# Minibinder variants against a DUF4367 domain-containing protein from Tissierellales

Target sequence: MKKYLLMLMIFIMVFTFTGCKSSTSRDNSIETSKDYIQYENDTYNFSLQLPKSWEGKYYIEEVNNELYFYHKNDLDDGRKIELFTLHISNTKEEWEELQKQYEDICLIDKIYEDEQGIISITYPTDVPYGDDEKEYCEEYNKMEDDISNIQKSIDRIK

Starting binder sequence: MKYRKEIGDRLFVAKELKSGRKIYKYLPLAKKRLRGGSQRVTREELEEVYEEFPELREKFPNVRVR

Predicted structure:
């Protein structure tokens, strides 16, 4: 609590900027589902929204409390090309242990926290595609640019 | 278990987490903590790593080379 007070104040100031949303809220239940892909995880009670442009270009593997989002490719060498990984921590202690595991090898960012737990994100540390794989590389880079918005879309299902 | 080896002005790092997830990086020594910036090893550089840490041949067999 005390360590995030400053970040919370900054976060609040940014969101007051968007507090005018109540004046722009749509009263019609307008169908917007074709603008994004809704991913739902009932086990951990959360959802996120992927851009519609991701259709056919990704797949997800859940291993324990980790969700690996991979870029889909037709390469015959069996490569799995990570876009990002979500990590579910059910308690503060699980989160702190996870941070210690990652702190000396790669960044891990907490992106969602409530009474049900913490969701964090890591990014790959290896090079996804080489120069001879230009088409996949270009597609991957465009998808990489979407990740910040995807993580902001995280919410509980209820 | 974390492994590190300096090769010239670059650092190879490999770690297996408690979860079983395996992570490796190869980047300039001055930038070892930067997000991204990892580079591919050459086959020769990777063989130097495997010579120093023979168990990595089996633990990290899929290190990508250039």
């Amino acid at each position: 609590m005390k360590k995030y007070l400053l970040m919370l104040m900054i976060f609040i100031m940014v969101f007051t900027f968007t507090g005018c949303k109540s004046s722009t809220s749509r009263d019609n239940s307008i169908e917007t589902s074709k603008d994004y892909i809704q991913y739902e995880n009932d086990t951990y009670n959360f959802s996120l929204q992927l851009p519609k442009s991701w259709e056919g270009k990704y797949y997800i593997e859940e291993v324990n409390n980790e969700l690996y989002f991979y870029h889909k490719n037709d390469l015959d060498d069996g490569r799995k090309i990570e876009l990002f990984t979500l990590h579910i921590s059910n308690t503060k202690e699980e989160w702190e242990e996870l941070q210690k595991q990652y702190e000396d090898i790669c960044l891990i960012d907490k992106i969602y926290e409530d009474e049900q737990g913490i969701i964090s994100i890591t990014y790959p540390t290896d090079v996804p595609y080489g120069d001879d794989e230009k088409e996949y590389c270009e597609e991957y880079n465009k998808m990489e640019d979407d990740i910040s918005n995807i993580q902001k879309s995280i919410d509980r299902i209820k | 278990m974390k492994y590190r080896k300096e090769i010239g002005d670059r650092l190879f790092v490999a770690k297996e987490l408690k979860s079983g997830r395996k992570i490796y990086k190869y980047l300039p020594l001055a930038k070892k903590r930067l997000r991204g910036g990892s580079q591919r090893v050459t086959r020769e550089e990777l063989e130097e790593v495997y010579e120093e840490f023979p168990e990595l041949r089996e633990k990290f067999p899929n290190v990508r080379v250039r």

All structures and outcomes below were computed, and none has been tested experimentally.

## L17V, R35K and R64V

Together, L17V, R35K and R64V ranked far worse than the starting design, with no reliable complex predicted. Binder Leu17, on the second strand, had rested against target Gln101 and Tyr102, while loop residues Arg35 and Arg64 had reached target Leu107 and Asp126, respectively. Every swap shortened a contacting side chain, so the cause could not be isolated.

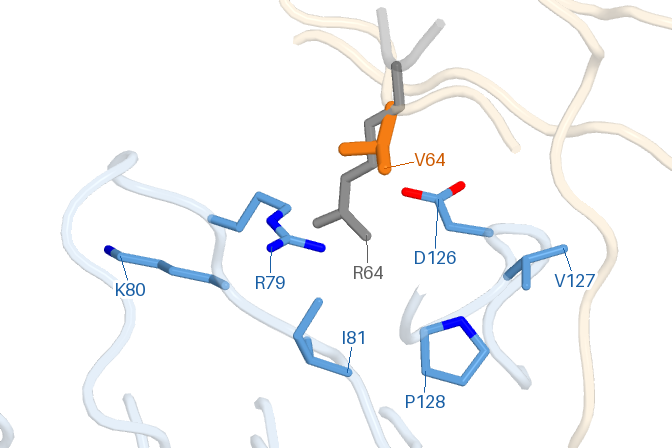
R64V near target Arg79 and Asp126, with the old side chain gray, the new one orange and target residues blue. Dashes in these pictures mark polar contacts in a single prediction; the description keeps to bonds found in a majority of the models.

## K2P, R40F and R64A

The K2P, R40F and R64A variant left computed binding about level. Binder Pro2 still touched target Asp104 without lysine's salt bridge and hydrogen bond, and Phe40 took over the contact with target Val127. Ala64 lost arginine's contacts, including the salt bridge to target Asp126. Removing positive charge near target Arg79 may have offset these losses.

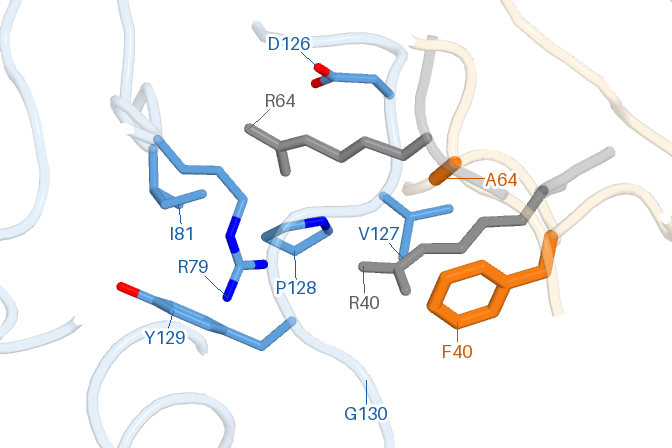
R64A and R40F beside target Arg79, Asp126 and Val127.

## K15N, K18R, S38Y and R40E

Combining K15N, K18R, S38Y and R40E was predicted to diminish binding sharply, leaving the pose uncertain. Binder Lys15 and Lys18 had paired with Asp104 and Glu97 on the target. Neutral asparagine could not preserve the first salt bridge, and tyrosine may have been too bulky where binder Ser38 had hydrogen-bonded to the target backbone at Thr125.

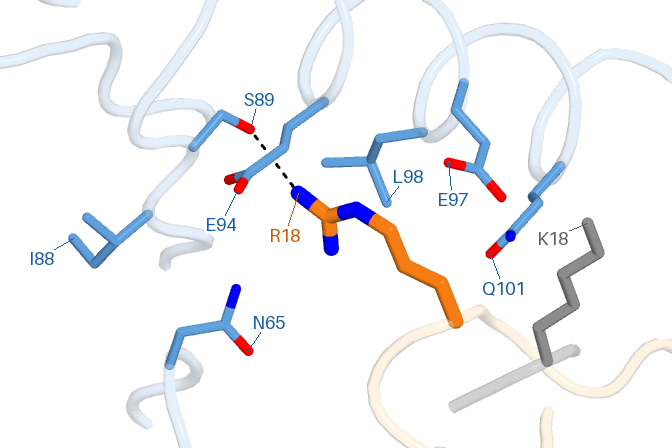
K18R near target Glu97 and Gln101.

## Y24R and R40M

With Y24R and R40M, the binder came out far behind in the prediction and had no dependable placement. Its third-strand Tyr24 had made a backbone hydrogen bond to target Thr125 and lain against Asp126. Arginine could in principle keep that bond, so the lost ring or the accompanying swap was a likelier cause.

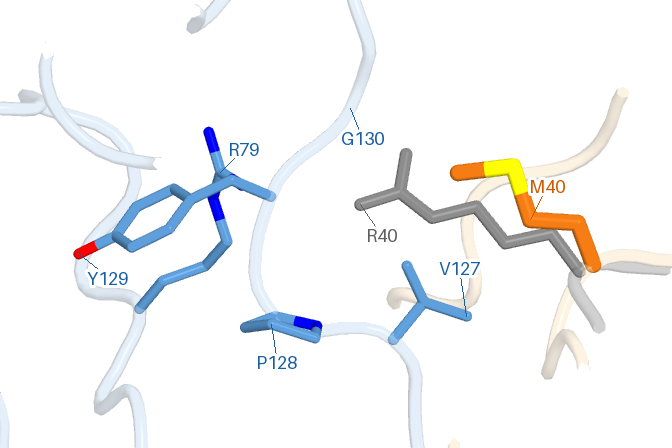
R40M overlaid on the earlier pose, near target Arg79 and Val127.

## K15R, I23L, S38Q and R64M

K15R, I23L, S38Q and R64M together ranked about the same as the running best. Binder Arg15 retained the salt bridge to target Asp104, Leu23 still met target Tyr102 and Ile105, and Gln38 kept the hydrogen bond to target Thr125. Met64 gave up arginine's polar contacts, while binder Arg35 gained a salt bridge to target Glu144. Much of the interface chemistry thus survived.

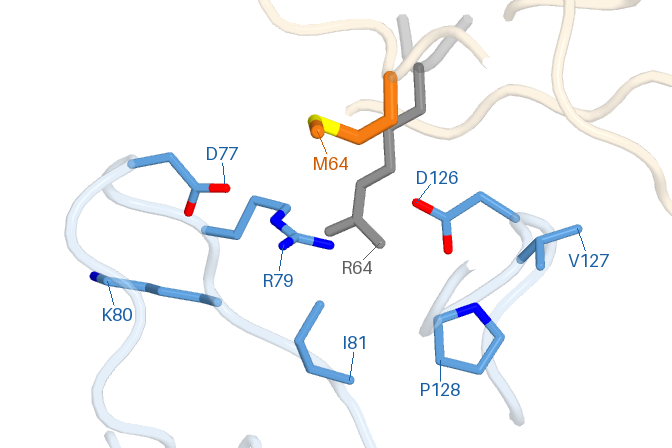
R64M beside target Arg79, Lys80 and Asp126.

## R21H and S38A

Computed binding fell steeply with R21H and S38A, and no credible pose emerged. From the third strand, binder Arg21 had formed a salt bridge with target Glu82 and hydrogen bonds with Thr85, Tyr102 and Thr122. Shorter, mostly neutral histidine probably could not span that network, though alanine also removed the hydroxyl at binder position 38.

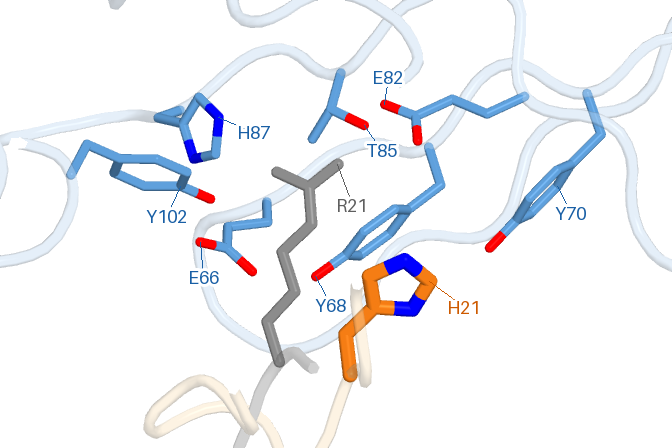
R21H among target Tyr68, Glu82, Thr85 and Tyr102.

## L17R, S19D and R40K

The swaps L17R, S19D and R40K ranked much worse, without a trustworthy complex. They put a charge where binder Leu17 had covered target Tyr102, and an acid where binder Ser19 had grazed target Glu66. Either could have been costly, while the loop swap at position 40 conserved charge.

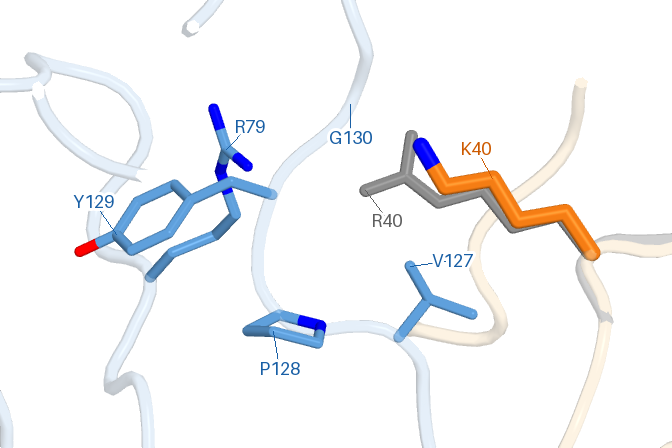
R40K overlaid on the earlier pose, near target Arg79 and Val127.

## K15R, Y24N, R33H and R35K

A variant carrying K15R, Y24N, R33H and R35K fell far behind in the prediction and could not be placed reliably. Arginine at binder position 15 had already been tolerated, and Arg33 had no stable target partner. Suspicion therefore fell on losing the Tyr24 ring beside target Asp126 or shortening Arg35 beside target Leu107.

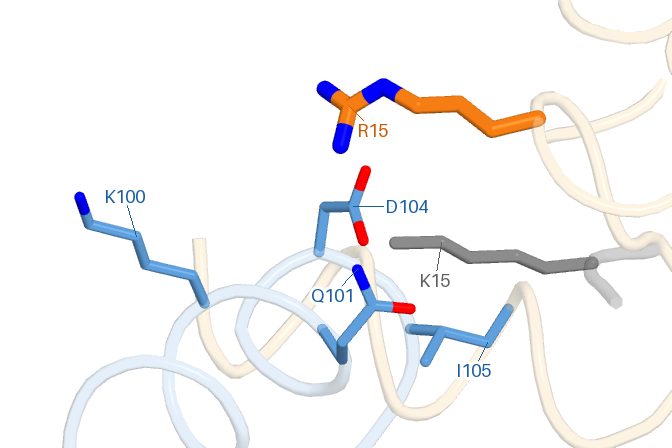
K15R overlaid on the earlier pose, near target Gln101 and Asp104.

## K15R, L17T and K25V

K15R with L17T and K25V was predicted to diminish binding greatly, and the pose became doubtful. Threonine offered less nonpolar surface than binder Leu17 had presented to target Tyr102. Valine lacked the amine with which binder Lys25 had hydrogen-bonded to the backbone of target Ile105.

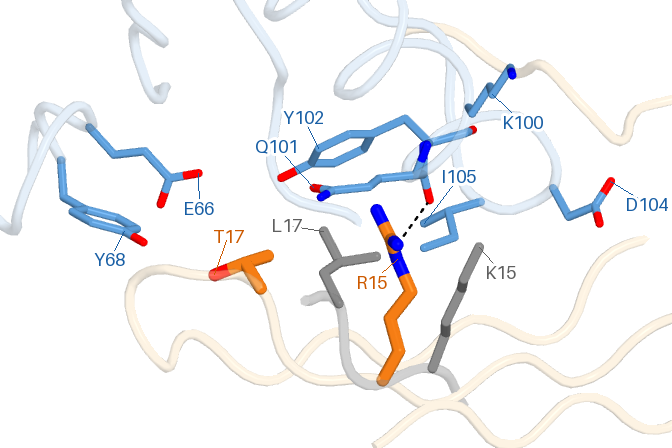
K15R and L17T beside target Gln101, Tyr102 and Asp104.

## K31G and K32P

K31G and K32P made little difference to computed binding. Neither binder loop position held a lasting target contact before or after, which plausibly explained the tolerance. Elsewhere, binder Arg40 lost its contact with target Val127 and Arg64 its salt bridge to target Asp126. The starting design remained the running best.

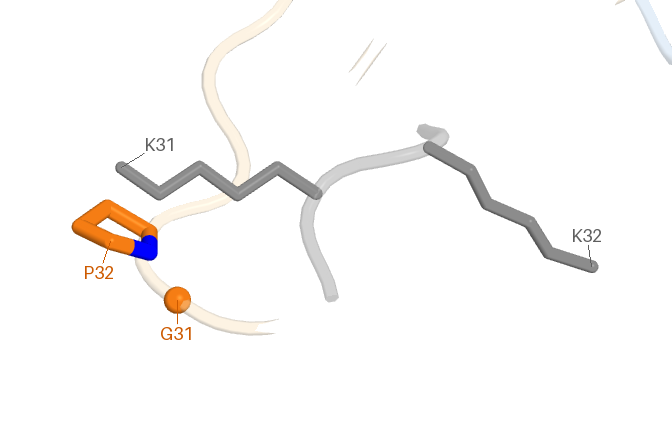
K31G and K32P, with the old binder overlaid on the new pose and no target residue close enough to draw.

## K2R, I23T, Y24V and R33K

Introducing K2R, I23T, Y24V and R33K gave a far worse ranking and no convincing pose. Two swaps conserved charge, while the others altered the binder's third strand. Ile23 had nestled against target Tyr102, Ile105 and Thr125, a largely nonpolar patch that threonine probably suited poorly. The neighboring Tyr24 ring was also removed.

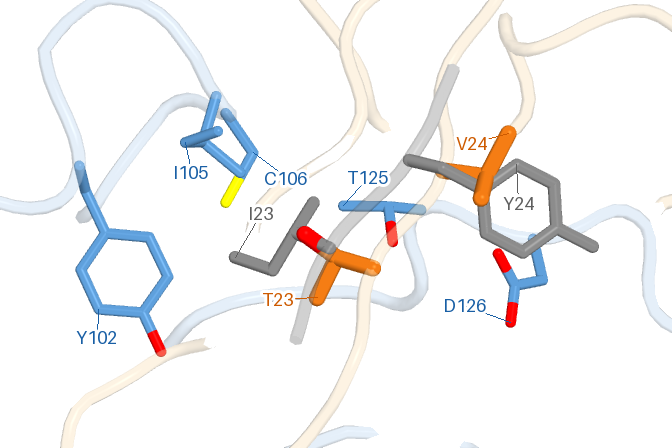
I23T and Y24V near target Tyr102, Ile105, Thr125 and Asp126.

## L17N and Q39L

For L17N and Q39L, computed binding went down heavily and the binder's position was unresolved. Binder Gln39 had only brushed target Val127, making the polar replacement for Leu17, beside target Tyr102, the more plausible cause.

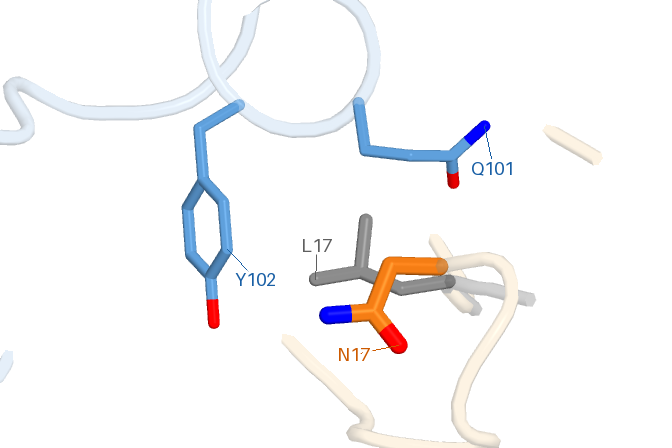
L17N overlaid on the earlier pose, beside target Gln101 and Tyr102.

## L11V, K32P, S38T and V41P

The set L11V, K32P, S38T and V41P came out ahead in the prediction and became the running best. Binder Thr38 kept serine's hydrogen bond to the target Thr125 backbone and added packing against Thr125 and Asp126. The other swapped positions made no persistent target contact, although the prolines may have stiffened their loops. The gain came even as binder Arg64 lost its links to target Asp126 and Pro128.

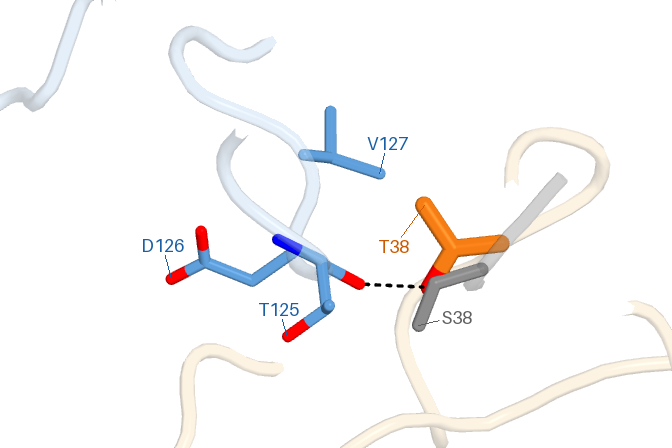
S38T beside target Thr125, Asp126 and Val127.

## K18R and I23V

Adding K18R and I23V ranked worse than the new running best. Binder Arg18 preserved the salt bridge to target Glu97 and the backbone hydrogen bond to Gln101. Val23 still touched target Ile105 and Thr125 but no longer reached Tyr102, suggesting that the smaller side chain underfilled this patch.

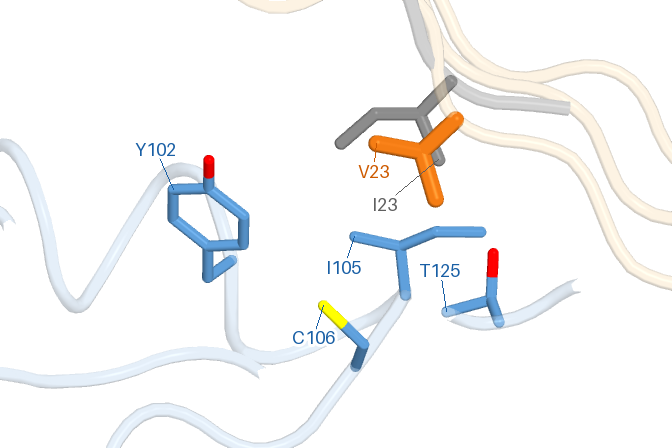
I23V among target Tyr102, Ile105 and Thr125.

## L17M and T38S

L17M and T38S were predicted to boost binding, and both were carried forward. Binder Met17 kept leucine's contacts with target Gln101 and Tyr102 and extended to Ile105. The restored Ser38 held its hydrogen bond to target Thr125 but shed threonine's packing. Methionine's flexible, nonpolar reach was the likelier benefit, though it was not tested alone.

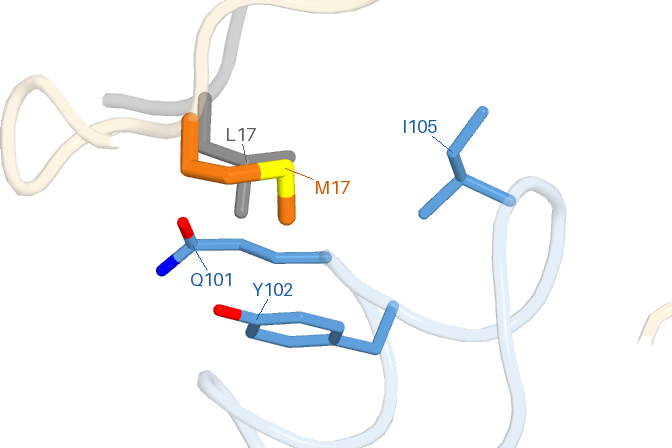
L17M against target Gln101, Tyr102 and Ile105.

## K18R, R21V, Y24W and R64E

K18R, R21V, Y24W and R64E left the variant far behind in the prediction, with no settled pose. Valine could not reproduce binder Arg21's polar network around target Glu82. Tryptophan removed the hydroxyl of binder Tyr24, which by then hydrogen-bonded to target Asp126, and glutamate reversed a charge that had paired with target Asp77.

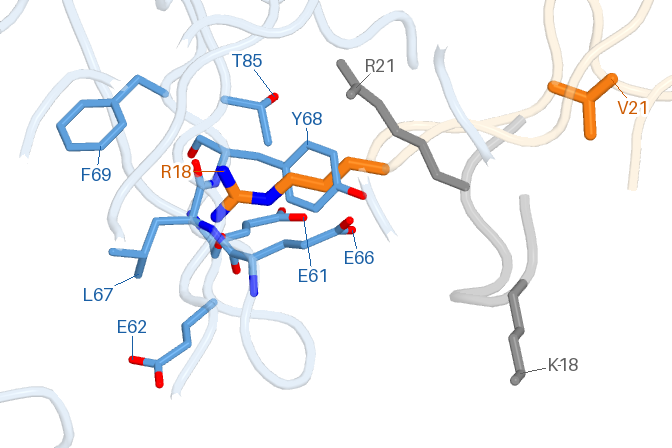
R21V and K18R overlaid on the earlier pose, near target Glu66, Tyr68 and Thr85.

## L27S, L29N and A30P

Computed binding went up with L27S, L29N and A30P, making this variant the running best. These positions, in the binder's third strand and the following loop, had no stable target contacts before or after. However, the inherited Pro32 now lay against target Glu103, Asp104 and Ile105, while binder Lys2 lost its salt bridge to Asp104. The swaps may have reshaped the loop and brought it onto the target.

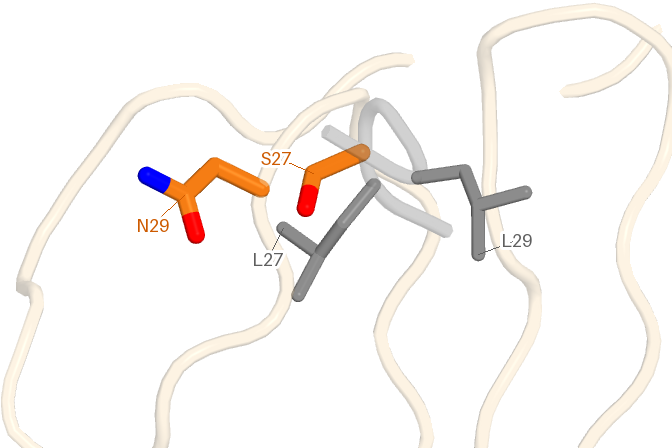
L27S and L29N, with no target residue close enough to draw.

## M17Y, S19N and R40I

The combination of M17Y, S19N and R40I ranked far worse and yielded no reliable complex. A rigid tyrosine may not have fitted where binder Met17 met target Gln101, Tyr102 and Ile105. The other swaps altered binder Ser19, then hydrogen-bonded to target Glu66, and Arg40, which leaned on target Val127.

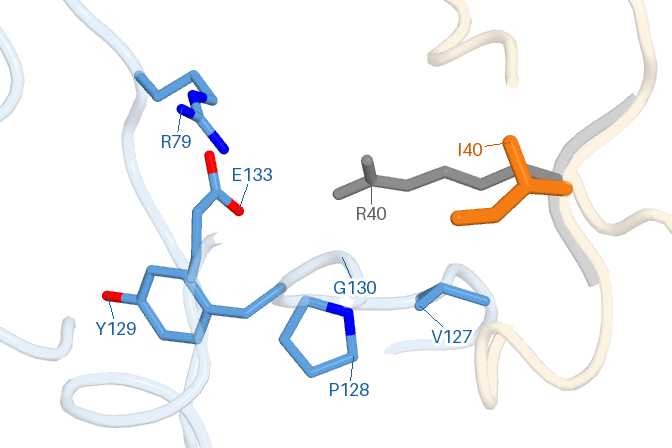
R40I overlaid on the earlier pose, near target Arg79 and Val127.

## R21A, I23M and R33E

R21A, I23M and R33E were predicted to diminish binding severely, leaving the docking uncertain. Alanine stripped away the side chain that had linked binder position 21 to target Glu82, Thr85, Tyr102 and Thr122. This seemed the likeliest cause, although reshaping binder Ile23 or reversing the charge of Arg33, at the edge of target Leu107, could have contributed.

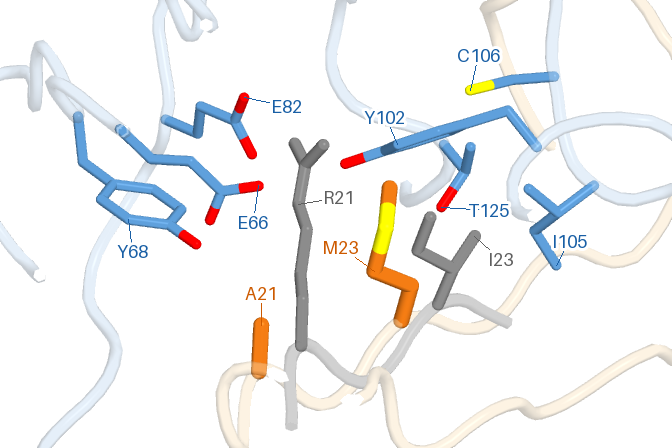
R21A and I23M near target Tyr68, Glu82, Tyr102 and Ile105.

## Final design

The overall best design carried L11V, L17M, L27S, L29N, A30P, K32P and V41P. It ranked far better than the start and had a confidently predicted interface.

Final binder sequence: MKYRKEIGDRVFVAKEMKSGRKIYKYSPNPKPRLRGGSQRPTREELEEVYEEFPELREKFPNVRVR

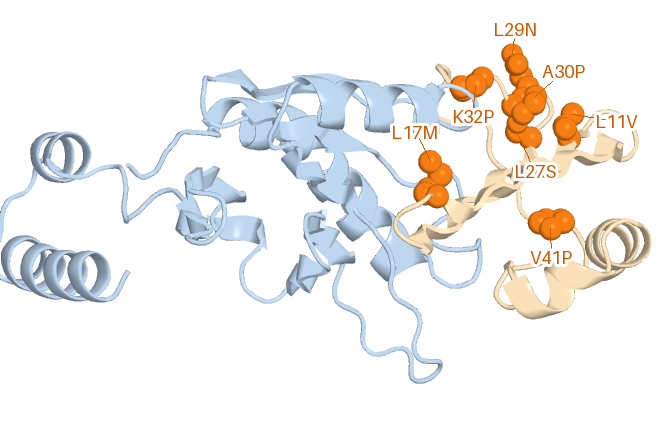
The final complex, with the target pale blue, the binder pale orange and side chains that differ from the start as orange spheres.

## What the predictions favored

The predictions favored nonpolar side chains over target Tyr102 and Ile105: methionine or leucine at binder position 17, and isoleucine or leucine at 23. Around these, they favored binder Arg21 reaching target Glu82, a positive residue at 15 facing target Asp104, Lys25 bonding to the target Ile105 backbone, and Tyr24 alongside target Thr125 and Asp126. Serine, threonine and glutamine at binder position 38 all maintained the hydrogen bond to target Thr125. In the best design, binder Pro32 extended the interface along target Glu103 to Leu107, while the salt bridges of binder Lys2 and Arg64 appeared dispensable.

The swaps to avoid were replacements of binder Arg21 or Tyr24, smaller, polar or aromatic residues at 17, and smaller residues at 23. Each appeared only in variants that ranked worse, but always alongside other swaps, so the individual effects remained inferences.